The nanobody covered a mostly helical surface of a histidine kinase from Enterobacteriaceae, where hydrophobic side chains lay among charged ones. Nothing here was measured: the structures and the effects on binding were all computational predictions.

Target sequence: MTTITLVNEKNSTGNPFSAHMLCEQRAIQEITYELLQSQQHVSNKDIIAKLIEKLETEKDVVQLDIYRNTLEAVLFQTPDDI

Starting nanobody: QVQLVQSGGGLVQAGGSLRLSCAASVRISSILLMGWYRQAPGKQRELVADITRKGVISYADSGKGRFTISRDNAKNTVYLQMNRLKPEDTAVYYCHAFDLYSSKLRAWGQGTQVTVSS

The two are predicted to dock like this:
Amino acid sequence: MTTITLVNEKNSTGNPFSAHMLCEQRAIQEITYELLQSQQHVSNKDIIAKLIEKLETEKDVVQLDIYRNTLEAVLFQTPDDI
Amino acid sequence: QVQLVQSGGGLVQAGGSLRLSCAASVRISSILLMGWYRQAPGKQRELVADITRKGVISYADSGKGRFTISRDNAKNTVYLQMNRLKPEDTAVYYCHAFDLYSSKLRAWGQGTQVTVSS
């Protein structure tokens, strides 16, 4: 069993986050879960909308940094412009 | 389709300052997110700073404390003030506009070269 390291390695090919973005991955999971309480499907646009809403309401500097890093990962993975 | 026209940039010695401008063809108060990216030779494009429609600012670590994003809604212009420039800041800088629902409000500027000599 291989332990995932926190060094800057590109670990999983299907994972849009590097290993050092664990808080950002959890933010996506929490946002997705929150959205699924009121909708059957969650799109990247839904996640982006929620992230911007959180950026505009959150006061905690550490959490704001997490949300912006999360947004960058989702925008980077958005296929519509490619 | 929104047009983003960049100005500023050029060659500067390390420790110097530059101010980049990005003028939009529409009201920037209607654009959800605007900001600056940069791409150095052989590297991937990376965020430098951005600002949401409601004015929430984010900075990447590479320029934090040295770079300041601002905007002037009356002039439909977003600025990047870059102070204490280092050779590693050498890159092409791109203005970016993003909107969630209107693809006509999504655009990149033409790019401007910033070169910082040691």

Numbering runs sequentially along each chain, without an antibody scheme. The target offered I48, A49, I52, L55 and L75 for packing, and K45, E56, R68 and E72 for polar interactions. Every substitution below was made in the binder.

## Mutant 1: D50T and K54Y

In CDR2, D50 formed a salt bridge with target R68, and K54 lay against target E56. With D50T and K54Y together, predicted binding worsened sharply. No reliable pose emerged, and the two effects could not be separated.

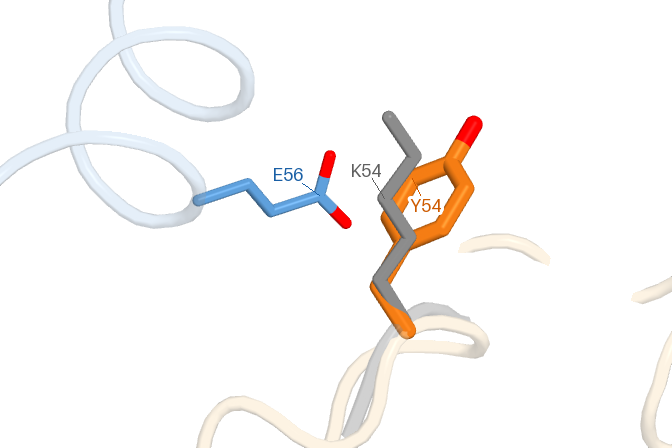
K54Y beside target E56, overlaid on the earlier pose, with the old side chain gray, the new one orange and the target blue. Each close-up shows one of several predicted models, with close polar atoms joined by dashes; the text goes by what most predictions agree on, which may be fewer bonds.

## Mutant 2: K54H

K54H changed only the lysine resting on target E56. Carrying it, the binder was predicted to interact far more weakly than the starting design and could not be placed with confidence. Histidine, shorter and mostly neutral, probably complemented the glutamate poorly.

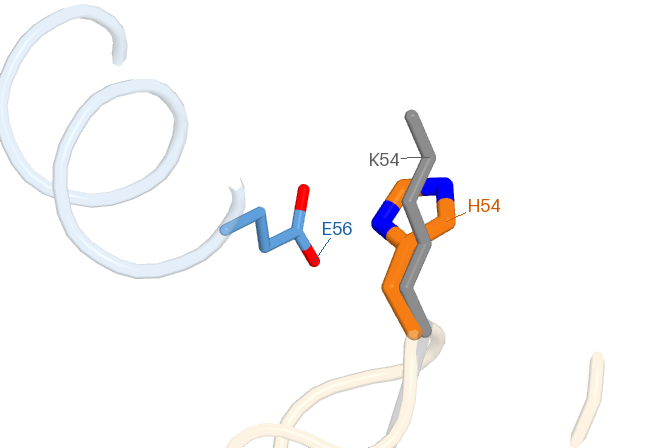
K54H near target E56, overlaid on the earlier pose.

## Mutant 3: T52S

T52S removed a methyl group from a CDR2 threonine that touched and hydrogen-bonded to target E56. Computed affinity stood far below that of the start, with no dependable pose. Since serine kept the hydroxyl, the methyl may have supplied packing or oriented the hydrogen bond.

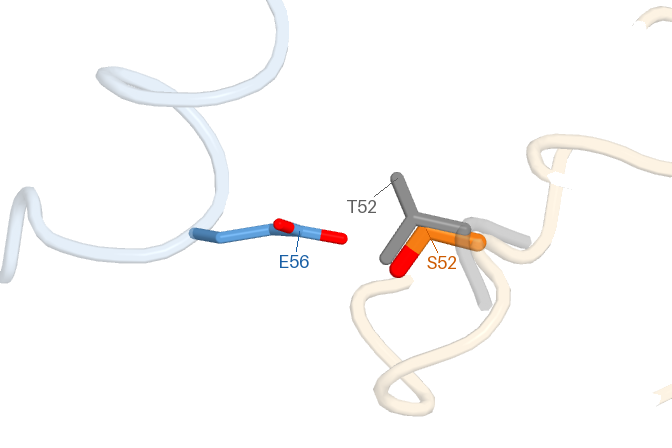
T52S near target E56, superimposed on the earlier pose.

## Mutant 4: D50E and L100V

D50E lengthened the partner of target R68, while L100V shortened a CDR3 leucine contacting target K45, I48 and A49. Modelled binding deteriorated greatly. The binder's placement was uncertain, and either substitution could have been responsible.

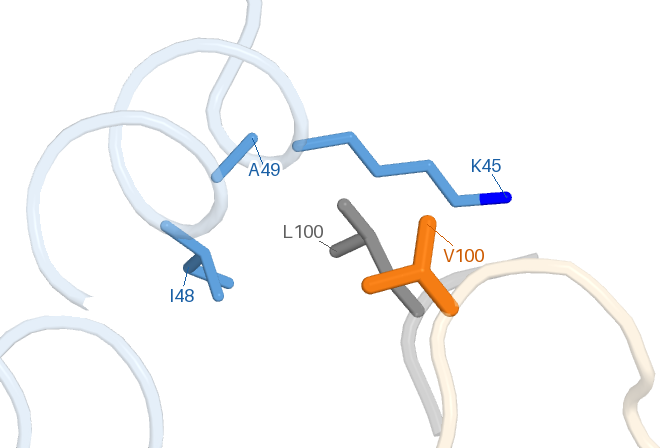
L100V on the earlier pose, with target K45, I48 and A49.

## Mutant 5: D50E

Here D50E stood alone, preserving the negative charge opposite target R68. The predicted interaction was far weaker than the starting design's, without a convincing pose. Charge alone was apparently insufficient; the extra methylene may have misplaced the carboxylate. This loss also left the effect of L100V unknown.

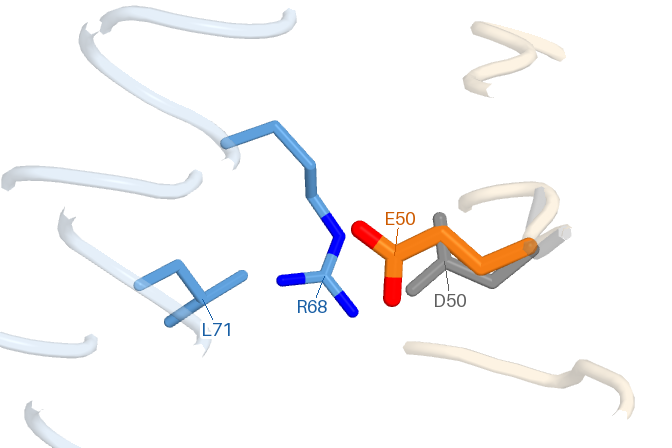
D50E on the earlier pose, with target R68 and L71.

## Mutant 6: M34T and L100P

M34T altered a CDR1 residue with no consistent target contact, and L100P replaced the leucine against target K45, I48 and A49. Expected affinity fell far below the starting level, and the pose was unresolved. Proline may have distorted CDR3, or threonine may have disturbed the nanobody's own packing.

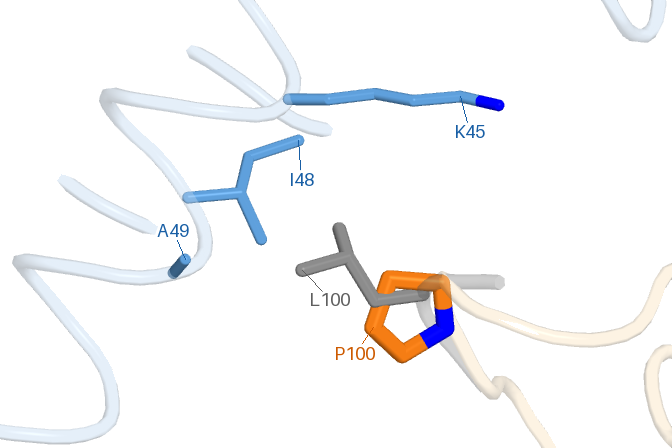
L100P overlaid on the earlier pose beside target K45, I48 and A49.

## Mutant 7: S58E

S58E put an acid in place of the CDR2 serine touching target R68. Predicted binding became much worse. A salt bridge might have seemed plausible, but there was no trustworthy pose to explain the loss.

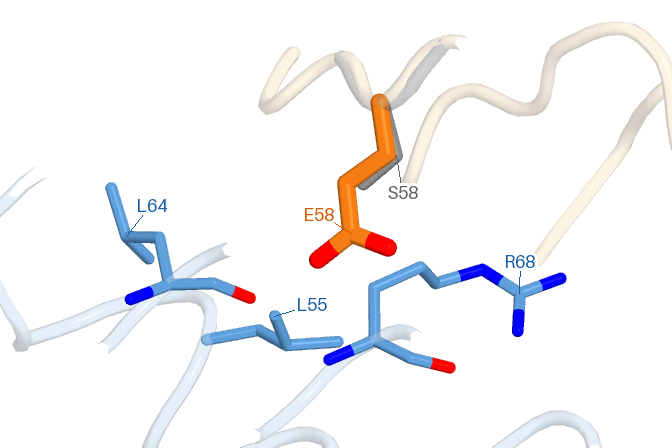
S58E on the earlier pose, with target L55, L64 and R68.

## Mutant 8: R106N

R106N replaced a CDR3 arginine whose positive charge sat close to target K45. Carrying it, the binder formed a stronger predicted interaction than the start, and this became the best design so far.

The pose shifted, with N106 hydrogen-bonding to the backbone of target L75 and resting against F76. Binder L32, T52 and H96 gained contacts with target A49, I52 and L75, respectively, while binder V56, S58 and L100 lost theirs with L55, R68 and I48. Relief of repulsion and the new hydrogen bond probably both helped.

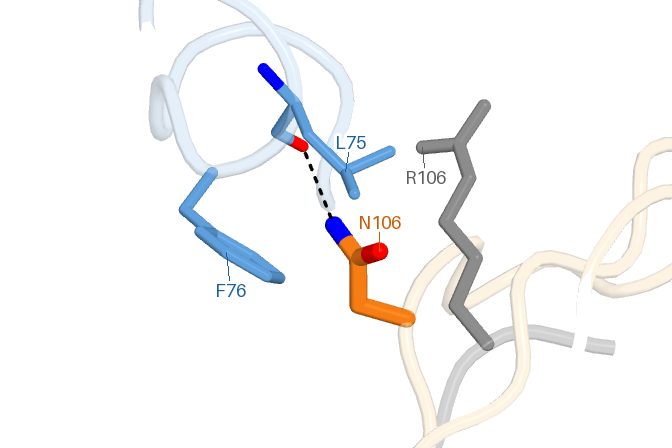
R106N with target L75 and F76, the old binder overlaid on the new pose.

## Mutant 9: D50Y and H96Y

On the R106N background, D50Y replaced the partner of target R68, and H96Y a CDR3 histidine against target L75 and F76. Computed affinity stood far below that of R106N alone. Y50 contacted target L71 and E72, while Y96 kept only L75. Despite gains elsewhere, binder Y37 lost its hydrogen bond and packing with target E72, and binder F98 left L75, suggesting that the larger rings crowded their neighbours.

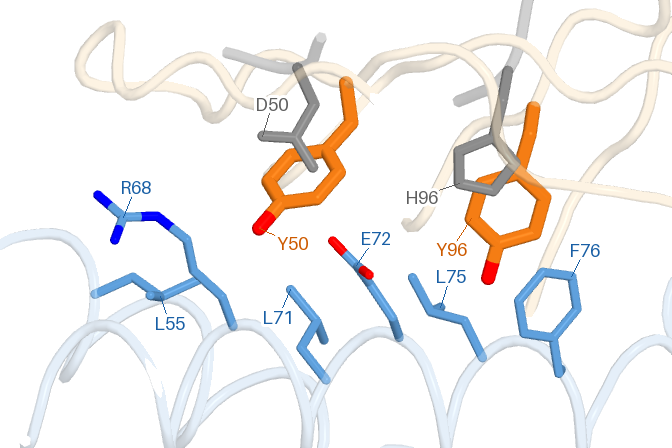
D50Y and H96Y among target L55, R68, L71, E72, L75 and F76.

## Mutant 10: L32N and H96I

L32N made a CDR1 contact with target A49 and I52 polar, while H96I removed the ring against target L75 and F76. Modelled binding worsened greatly, leaving no credible pose. Either substitution could have spoiled the packing over this hydrophobic surface.

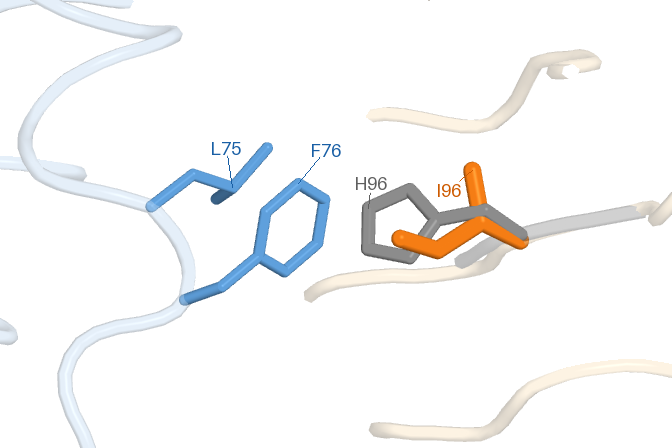
H96I on the earlier pose, beside target L75 and F76.

## Mutant 11: D50G and V56P

D50G removed the side chain paired with target R68, and V56P replaced a CDR2 valine against target E56. The binder was predicted to hold far more weakly than the best design so far. In a shifted pose, G50 made no lasting contact, P56 only grazed E56, and binder Y37 again lost target E72. Altered backbone preferences may have reshaped CDR2.

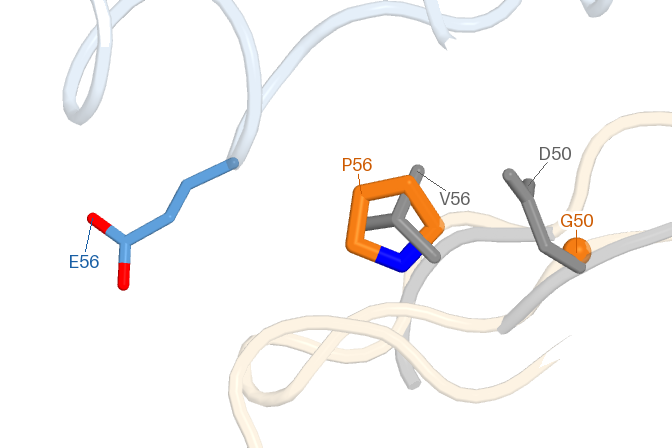
V56P and D50G with target E56, the old binder overlaid on the new pose.

## Mutant 12: L100Y and Y101E

L100Y and Y101E changed adjacent CDR3 residues: the leucine now touched only target K45, and the tyrosine had no persistent contact. Predicted affinity rose above that of R106N alone, and both substitutions were carried forward.

Y100 lay against target K45 and A49 and hydrogen-bonded to D46, while E101 found no steady partner. The ring's reach and polar tip offered a plausible explanation, but neither substitution was tested alone.

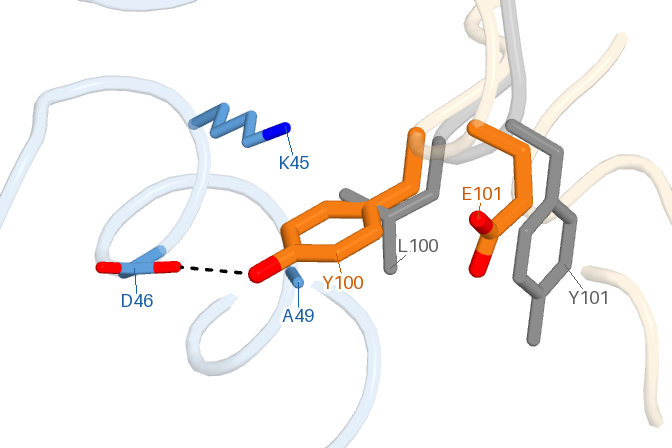
L100Y and Y101E with target K45, D46 and A49.

## Mutant 13: K54R

K54R replaced a lysine that now met target E56 through both packing and a backbone hydrogen bond. Predicted binding held about steady, and the substitution was not kept. Arginine preserved both contacts, consistent with a preference for a long, positive side chain, which histidine and tyrosine lacked.

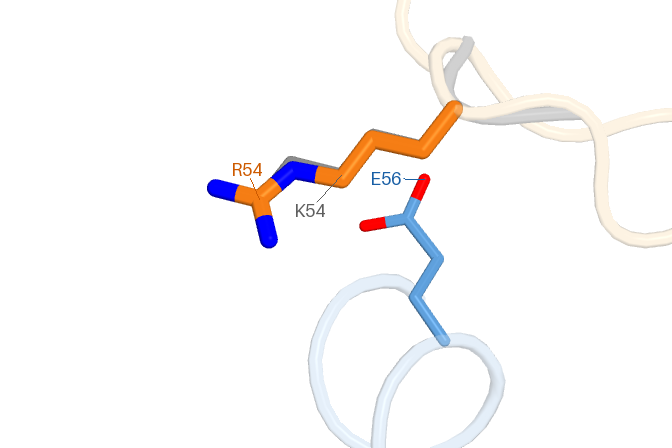
K54R beside target E56.

## Mutant 14: D50R

D50R reversed the charge of the residue paired with target R68. Carrying it, the binder roughly matched the best design so far in predicted strength, so D50 stayed. R50 hydrogen-bonded to the backbone of target R68, contacted L71 and formed a salt bridge with E72. These contacts probably compensated for the original bridge, suggesting that a well-placed charge pair mattered more than the sign of the charge.

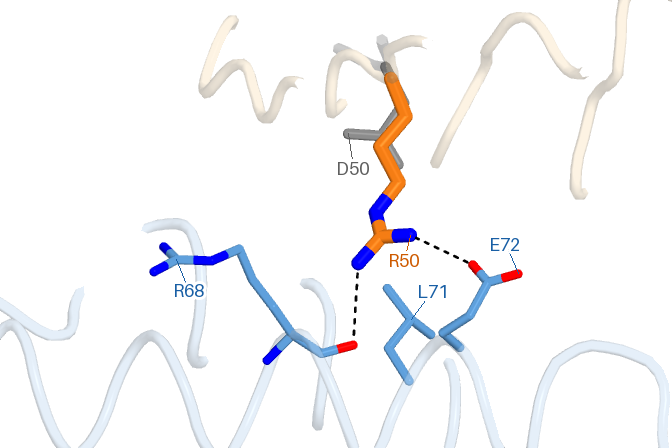
D50R with target R68, L71 and E72.

## Mutant 15: Y100K

Y100K replaced the tyrosine spanning target K45, D46 and A49. Computed affinity stood about level with the best design so far, which kept Y100. K100 formed a salt bridge with target D46 and still touched A49, while binder S102 and L105 gained contacts with target K45 and I48, respectively. Reaching D46 may have mattered more than having a ring.

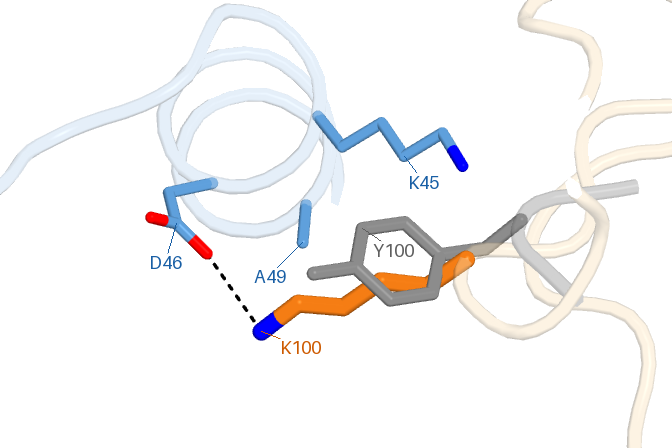
Y100K with target K45, D46 and A49.

## Mutant 16: L32V and R53Y

L32V shortened the leucine on target A49, and R53Y replaced a CDR2 arginine that only brushed target E56. Predicted binding worsened severely. With no reliable pose or single substitutions to compare, the cause remained open.

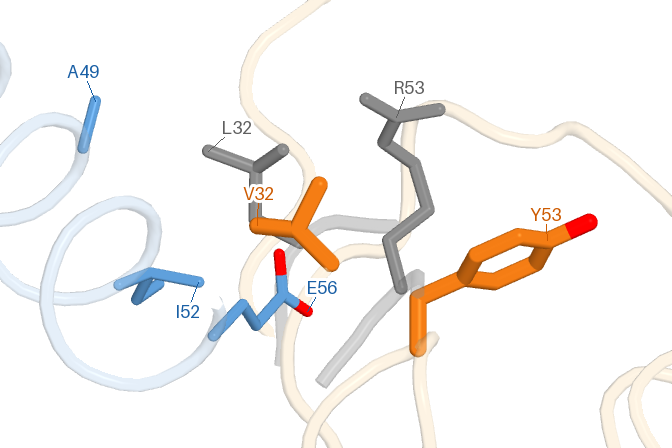
L32V and R53Y on the earlier pose, with target A49, I52 and E56.

## The resulting design and the target's preferences

The best design overall carried L100Y, Y101E and R106N, and was predicted to bind far better than the start, with a confidently modelled interface.

Final nanobody: QVQLVQSGGGLVQAGGSLRLSCAASVRISSILLMGWYRQAPGKQRELVADITRKGVISYADSGKGRFTISRDNAKNTVYLQMNRLKPEDTAVYYCHAFDYESSKLNAWGQGTQVTVSS

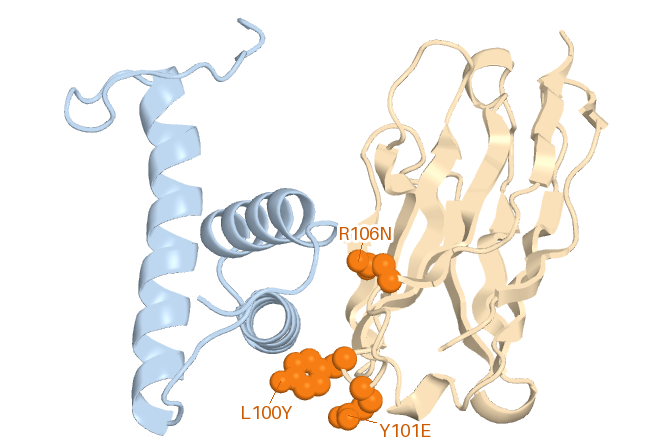
The final complex, with the target pale blue, the binder pale orange and the side chains that differ from the start as orange spheres.

In CDR3, the predictions favored neutral, polar asparagine at binder position 106 over an arginine near target K45. At 100, they favored a long side chain able to bond with target D46, either tyrosine or lysine, both seen only alongside E101. Binder L32, L33, H96, F98 and W108 covered the hydrophobic surface, while framework Y37 hydrogen-bonded to target E72.

In CDR2, the predictions favored threonine at 52 and lysine or arginine at 54, both facing target E56. Position 50 accepted aspartate paired with target R68 or arginine paired with E72. The predictions argued against D50E, T52S, K54H and S58E, conservative as some looked. Prolines at 56 or 100 and replacements at 32 or 96 also accompanied large predicted losses, but only in double mutants, so the case against them was less certain.